The target was a DUF1801 domain-containing protein.

Target sequence: MDAHEYVAAVPETHRALFERVDRLLREGRDDLETDLSYGILRYRRPGPARARRPALYLGVWEHGVSLYGWSADRDGGFGERHPDLLGGRGTLKLTQARAGEVPDEDLRALFAAALDGPQG

Starting minibinder sequence: GSDERAADRRQAWRMLQGMEKDLEAELEDEENREDAREDFFAKFGPIAELAGPDAPPEFRELFERVARRLAQ

Computed backbone of the complex, before any changes:
Amino acid sequence: MDAHEYVAAVPETHRALFERVDRLLREGRDDLETDLSYGILRYRRPGPARARRPALYLGVWEHGVSLYGWSADRDGGFGERHPDLLGGRGTLKLTQARAGEVPDEDLRALFAAALDGPQG
Amino acid sequence: GSDERAADRRQAWRMLQGMEKDLEAELEDEENREDAREDFFAKFGPIAELAGPDAPPEFRELFERVARRLAQ
């Protein structure tokens, strides 16, 4: 399975949520690289092959969409605004029922913190 | 239901297999070892929820094997 096959297999019930998150990840990052890592999507900044690069992971599950690889210490304020969506060590759990409670701006701030480095 | 959990267990199975395959190399780099552990632990939330006593033994064995490696 590759990333295109993974995206094609996203269930209809989660399609809109996935597409919203995918769009917000790519917004302003037209060079963002996407591949499959450990069976889920990895969104990664371009860089040297062997350097550790800013990255986020996205898995589609029965409950919705989970995001991994961000740091609670540098989350753009997301954890303070939405503490009940955190599933532990750097896991964000977006269910269909709760995703509408999260403004796009809050996701943008999280993604900027995770992918664009220190707050500017 | 159990069918929904089975689908999630299949995805988690693929994640665990990939982790087991690559984990040794990722953890041998002393400079990046702690960051690699954090990345792997972050993925464990949904996987750990699927590895309870009702999980198939093969799944639990793989989960526990990867978890032991991460604890080293």

Every structure and effect described here was computed rather than measured.

The first candidate carried Asn32→Asp in the binder's second helix, where the asparagine rested against target Arg52. The prediction read as a probable loss in affinity. Although an acid beside an arginine might seem attractive, no reliable pose emerged to explain the result, and the starting design remained the current lead.

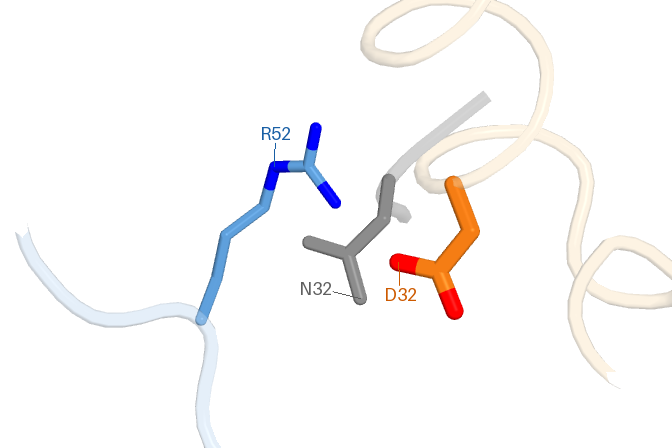
Asn32→Asp beside target Arg52, overlaid on the earlier pose, with the old side chain gray, the new one orange and target residues blue. Only one of the repeated predictions is pictured each time, with dashes for its possible hydrogen bonds; the discussion ignores those that don't recur across predictions.

The next candidate combined Glu4→Lys/Gln11→Trp/Phe41→Asp. Glu4 lay against the like-charged target Glu62, and Phe41 grazed target Arg89. Gln11 nestled among target Tyr6, Ile40 and Trp61, hydrogen bonding to Tyr6 and the Val60 backbone. Should all three be made, recognition was predicted to deteriorate. The binder could not be placed with confidence; losing the glutamine's bonds was a plausible cause, but no mutation was isolated.

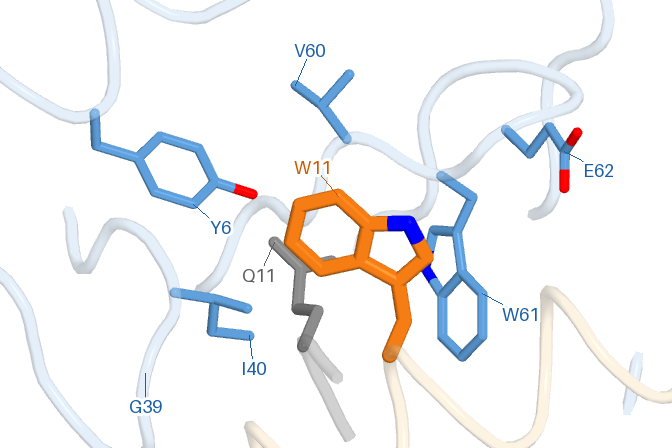
Gln11→Trp among target Tyr6, Ile40, Val60 and Trp61.

Gln11→Tyr changed that same hydrogen-bonding glutamine alone. Under this mutation, predicted affinity moved downward. The pose was uncertain, but an aromatic ring probably could not reproduce the slender amide's bonds to target Tyr6 and Val60.

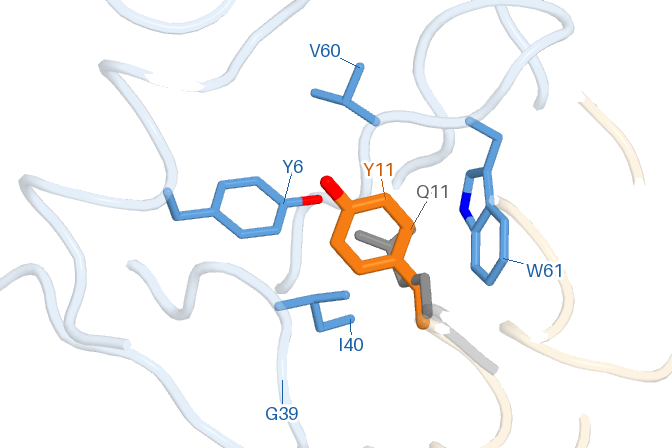
Gln11→Tyr overlaid on the earlier pose, with target Tyr6, Ile40, Val60 and Trp61.

Ala36→Gly removed a methyl group that just reached target Arg52. Assessed against the target, the variant showed a computed loss in affinity. It had no dependable pose, and glycine's flexibility may have loosened the second helix.

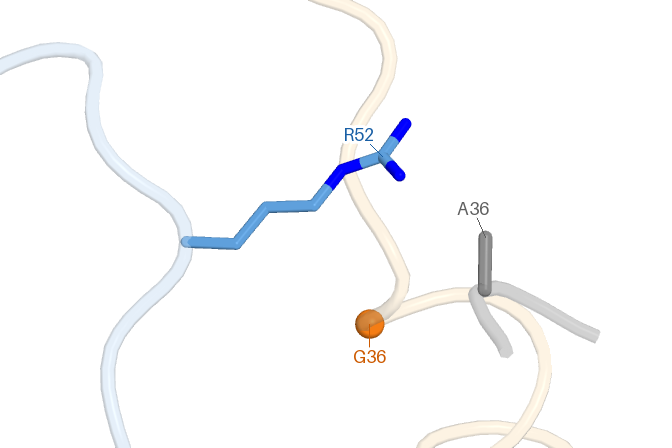
Ala36→Gly near target Arg52.

Lys43→Met altered a second-helix residue lying against target Tyr38, Tyr57 and Tyr68. The predicted affinity it conferred exceeded that of the current lead. Methionine kept all three tyrosines and added target Ile40, suggesting that this aromatic patch preferred a flexible chain without a charge to bury. The mutation was carried forward.

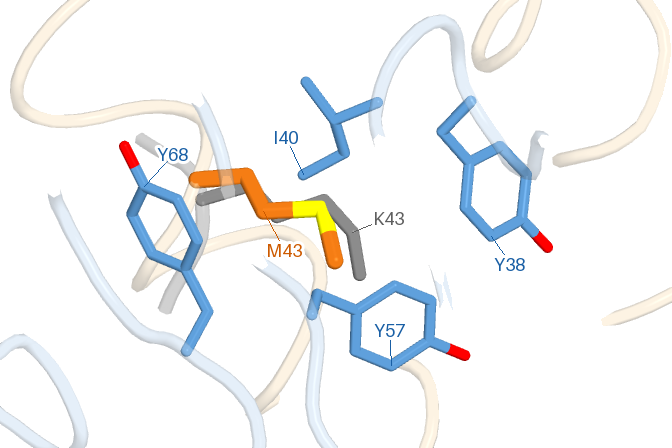
Lys43→Met among target Tyr38, Ile40, Tyr57 and Tyr68.

Met43→Pro then replaced the methionine touching those four target residues. The modelling pointed to a probable loss in affinity. No trustworthy pose resulted; proline likely lacked the reach to fill the patch and, having no backbone amide hydrogen, disturbed the helix.

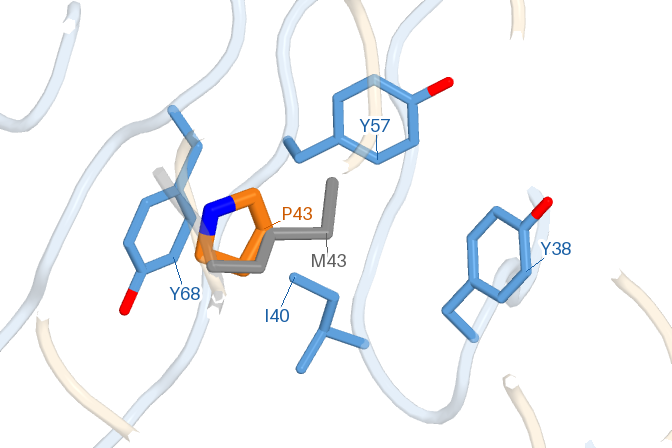
Met43→Pro with target Tyr38, Ile40, Tyr57 and Tyr68.

Asp8→His changed a first-helix residue that leaned on target Trp61 and Glu62 and hydrogen bonded to the Glu62 backbone, despite their like charges. Were it made, recognition was expected to deteriorate sharply. The binding arrangement was unresolved, but the aspartate's fit and hydrogen bond apparently outweighed any repulsion.

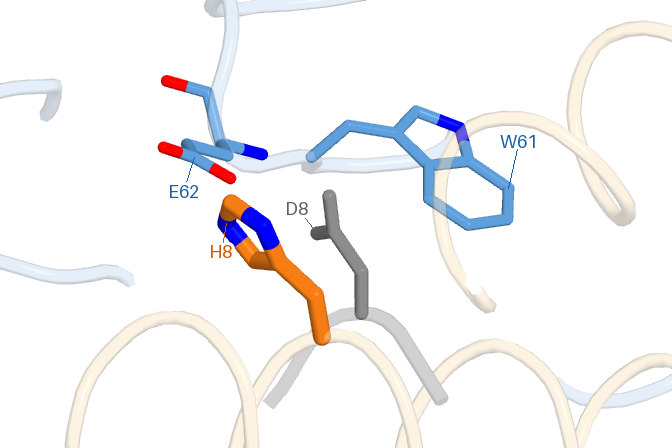
Asp8→His overlaid on the earlier pose, beside target Trp61 and Glu62.

Met19→Pro replaced a first-helix residue that only brushed target Tyr38. Under this mutation, modelled affinity fell steeply. No convincing complex formed, and with so little contact at stake, a disrupted helix was the likelier cause.

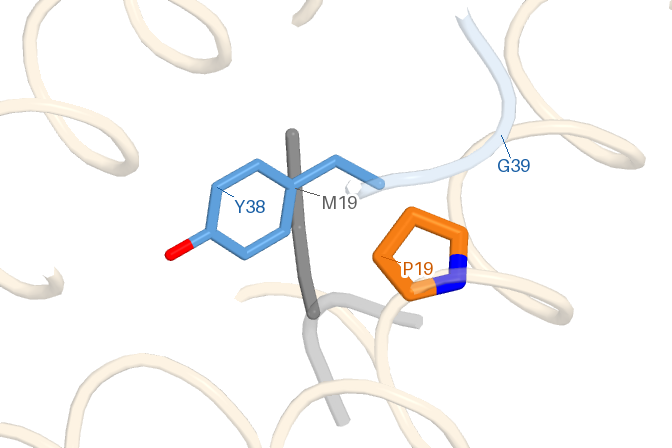
Met19→Pro near target Tyr38 and Gly39.

Ala12→Leu enlarged a side chain that sat against target Trp61. This variant registered a large predicted loss in affinity. Its placement was unreliable, perhaps because alanine allowed a close approach to the indole ring that leucine obstructed.

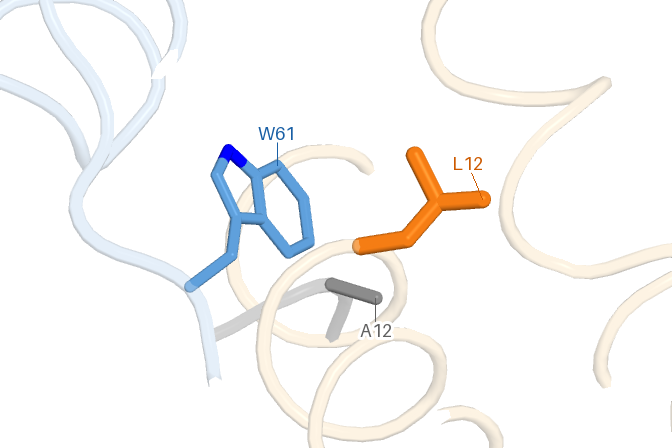
Ala12→Leu beside target Trp61.

Glu26→Ile changed a binder loop residue that hydrogen bonded to target Tyr38. The resulting computed affinity roughly equalled that of the current lead. Isoleucine made only glancing contact with the tyrosine, so the bond appeared dispensable. The mutation was not kept.

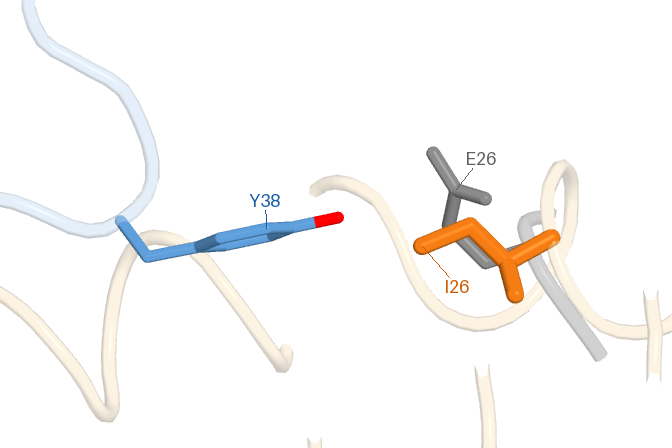
Glu26→Ile beside target Tyr38.

Ala7→Arg lengthened a first-helix residue that had no consistent target contact. The prediction read as a probable gain in affinity. Arginine reached target Pro11 and hydrogen bonded to the target's Val60 backbone, plausibly adding an anchor beyond alanine's reach. Arg7 joined Met43 in the current lead.

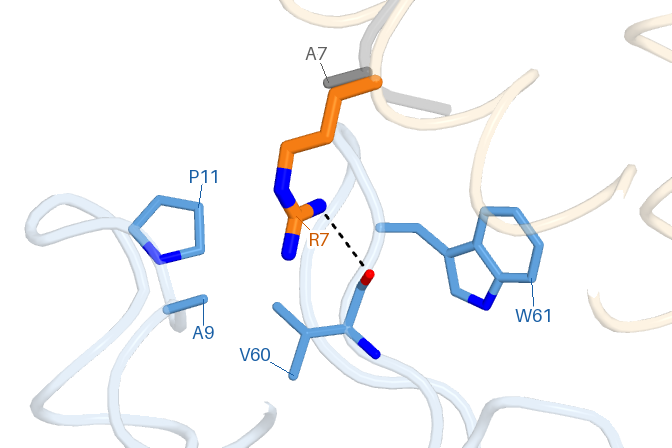
Ala7→Arg with target Ala9, Pro11, Val60 and Trp61.

Arg7→Phe/Arg14→Ala/Asp35→Thr replaced that anchor along with Arg14, which skimmed target Met1, Tyr38 and Gly39, and Asp35, which lay against target Arg52. Should these be made, recognition was predicted to continue essentially unaltered. Phe7 spread over target Pro11, Val60, Trp61 and Glu62, Ala14 remained peripheral, and Thr35 still met target Arg52. Broader packing may have offset the lost hydrogen bond. The current lead stood.

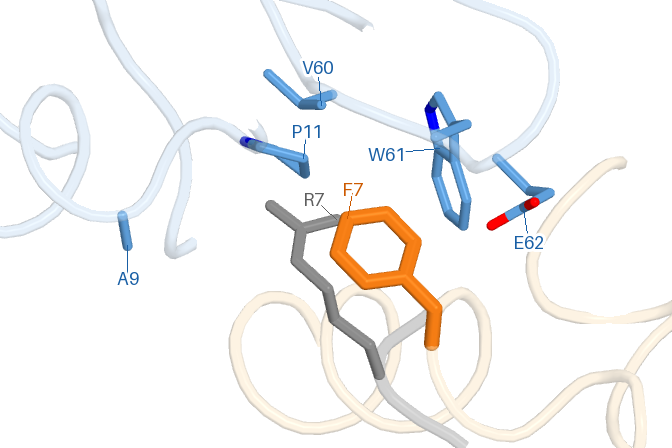
Arg7→Phe with target Pro11, Val60, Trp61 and Glu62.

Glu4→Leu/Asp8→Ser/Gln11→Leu removed both acids beside target Glu62, together with the amide bonded to target Tyr6 and Val60. Under these mutations, predicted affinity moved far downward. No pose was credible. The earlier substitutions at binder positions 8 and 11 made those sites reasonable suspects, though the effects could not be separated.

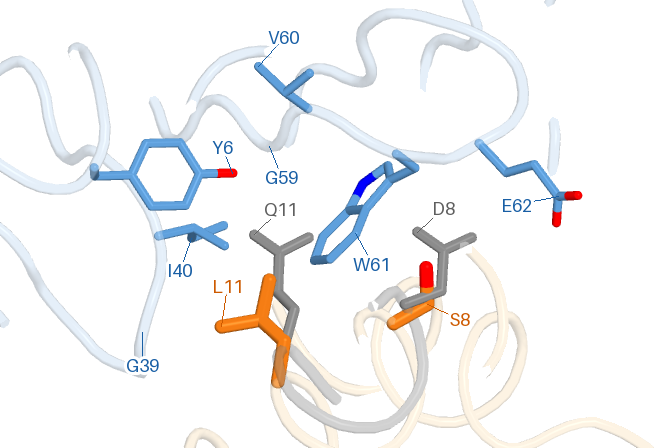
Gln11→Leu and Asp8→Ser with target Tyr6, Val60, Trp61 and Glu62.

Pro46→Asp changed a second-helix residue in faint contact with target Tyr68 and Thr91. Assessed against the target, it gave a large computed gain in affinity. Aspartate settled against the target's Trp61 and Tyr68, hydrogen bonded to its Ser66 and Tyr68, and formed a salt bridge with its Lys93. Binder Leu50 also reached target Trp61. The carboxylate seemed well matched to this cluster of hydrogen-bond donors, and removing proline may have relaxed the helix. Asp46 was carried forward.

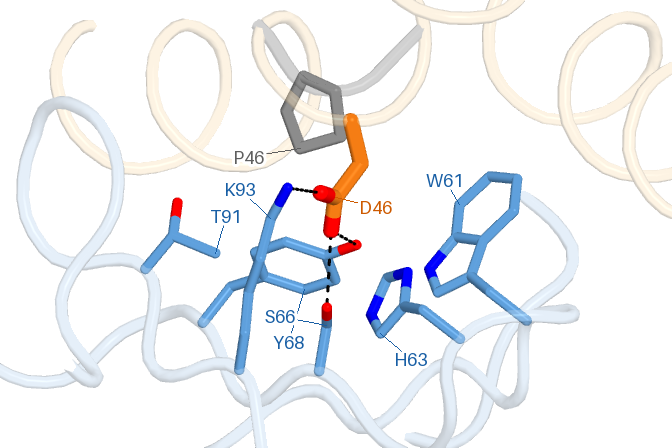
Pro46→Asp among target Trp61, Ser66, Tyr68 and Lys93.

Asp35→Leu/Asp46→Glu/Ile47→Asn lengthened that acid while replacing Asp35, against target Arg52, and Ile47, at the edge of target Trp61. The predicted affinity they conferred trailed far behind that of the current lead. Glu46 kept the bonds to target Ser66 and Tyr68 but lost the Lys93 salt bridge and Trp61 packing. Leu35 shifted to target Tyr38 and Tyr57, while Asn47 stayed marginal. The longer acid may have fitted poorly, although either other mutation could have contributed.

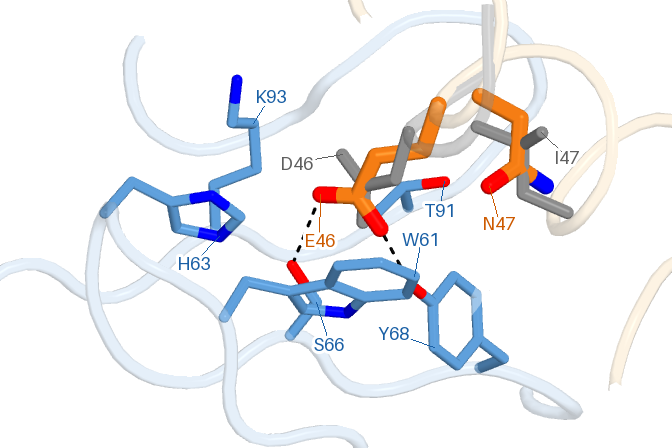
Asp46→Glu and Ile47→Asn with target Trp61, Ser66, Tyr68 and Lys93.

In Glu4→Leu/Gly18→Tyr/Gly45→Pro, the original Glu4 adjoined target Glu62, Gly18 grazed target Tyr38, and Gly45 had no regular partner. The modelling indicated a probable gain in affinity. Leu4 lay against target Pro11 and Glu62, Tyr18 covered target Tyr38 and Gly39, and Pro45 brushed target Gly88 and Thr91. Binder Asp46 gained a hydrogen bond to target His63, while binder Asp39 traded its salt bridge with target Arg52 for contact with target Tyr57. Reduced repulsion and added packing may both have helped, and all three mutations entered the current lead.

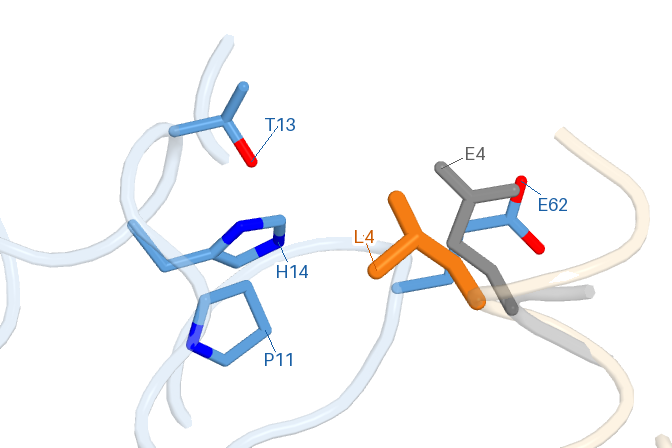
Glu4→Leu near target Pro11, Thr13, His14 and Glu62.

Ala36→Val enlarged a residue that now lightly touched target Tyr38. Were it made, recognition was expected to stay about the same. Valine only skimmed target Tyr38 and Arg52, probably too little to matter, and alanine was retained.

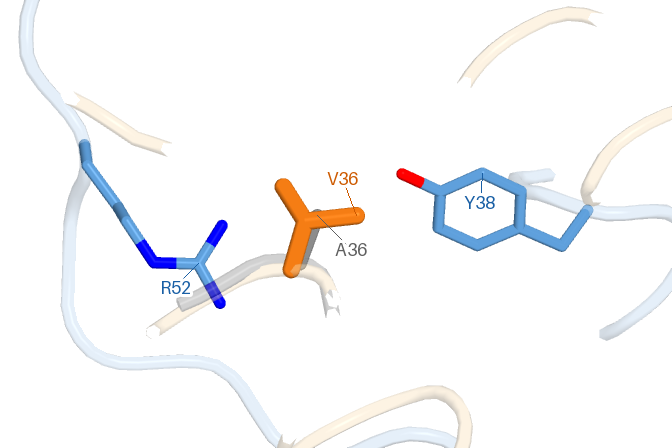
Ala36→Val near target Tyr38 and Arg52.

Tyr18→His exchanged the ring covering target Tyr38 and Gly39. Under this mutation, predicted affinity scarcely moved. Histidine still lay against target Tyr38, suggesting that the Gly39 contact added little. Tyr18 stayed.

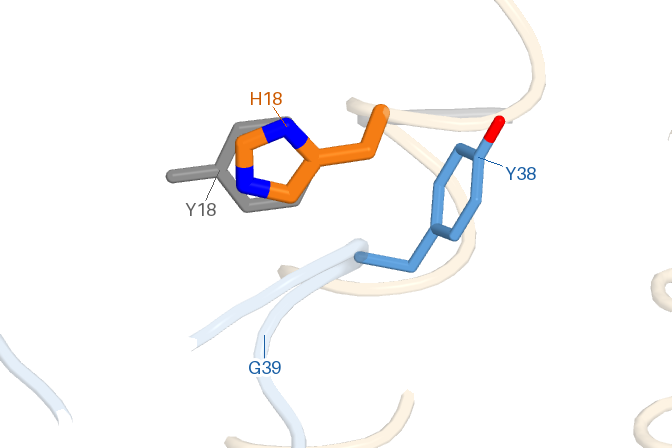
Tyr18→His beside target Tyr38 and Gly39.

The best design overall carried Glu4→Leu/Ala7→Arg/Gly18→Tyr/Lys43→Met/Gly45→Pro/Pro46→Asp. Its interface was confidently modelled, and its predicted affinity far exceeded that of the starting design.

Final sequence: GSDLRARDRRQAWRMLQYMEKDLEAELEDEENREDAREDFFAMFPDIAELAGPDAPPEFRELFERVARRLAQ

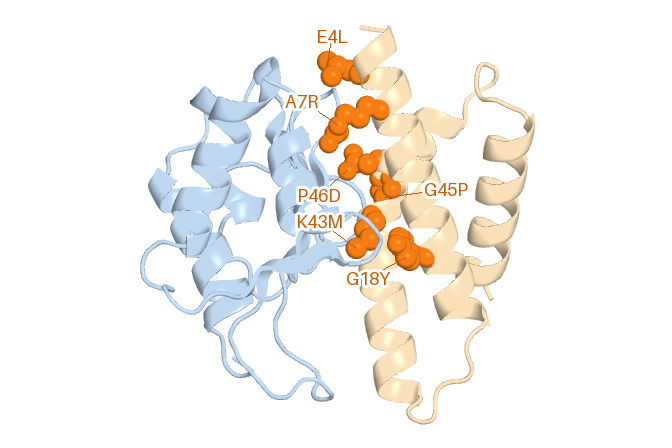
The final complex, with the target pale blue, the binder pale orange and the side chains that differ from the start as orange spheres.

The predictions favored a binder that gripped the target's aromatic surface with two helices and secured it with well-placed polar groups. On the first helix, they favored Asp8 and Gln11 for hydrogen bonds to the target backbone on either side of Trp61, a small Ala12 against that ring, and a side chain at position 7 large enough to reach target Pro11. On the second, they favored an uncharged, flexible Met43 among the target's tyrosines and a short acid, Asp46, facing target Ser66, Tyr68 and Lys93. Leucine at binder position 4 and a ring at 18 fitted as well, though they were introduced only in combination.

The predictions disfavored bulkier residues at binder positions 8, 11 and 12, aspartate at 32, glycine at 36, and proline at 19 or 43. Proline was accommodated at 45 alongside two other mutations, so its cost appeared to depend on its position.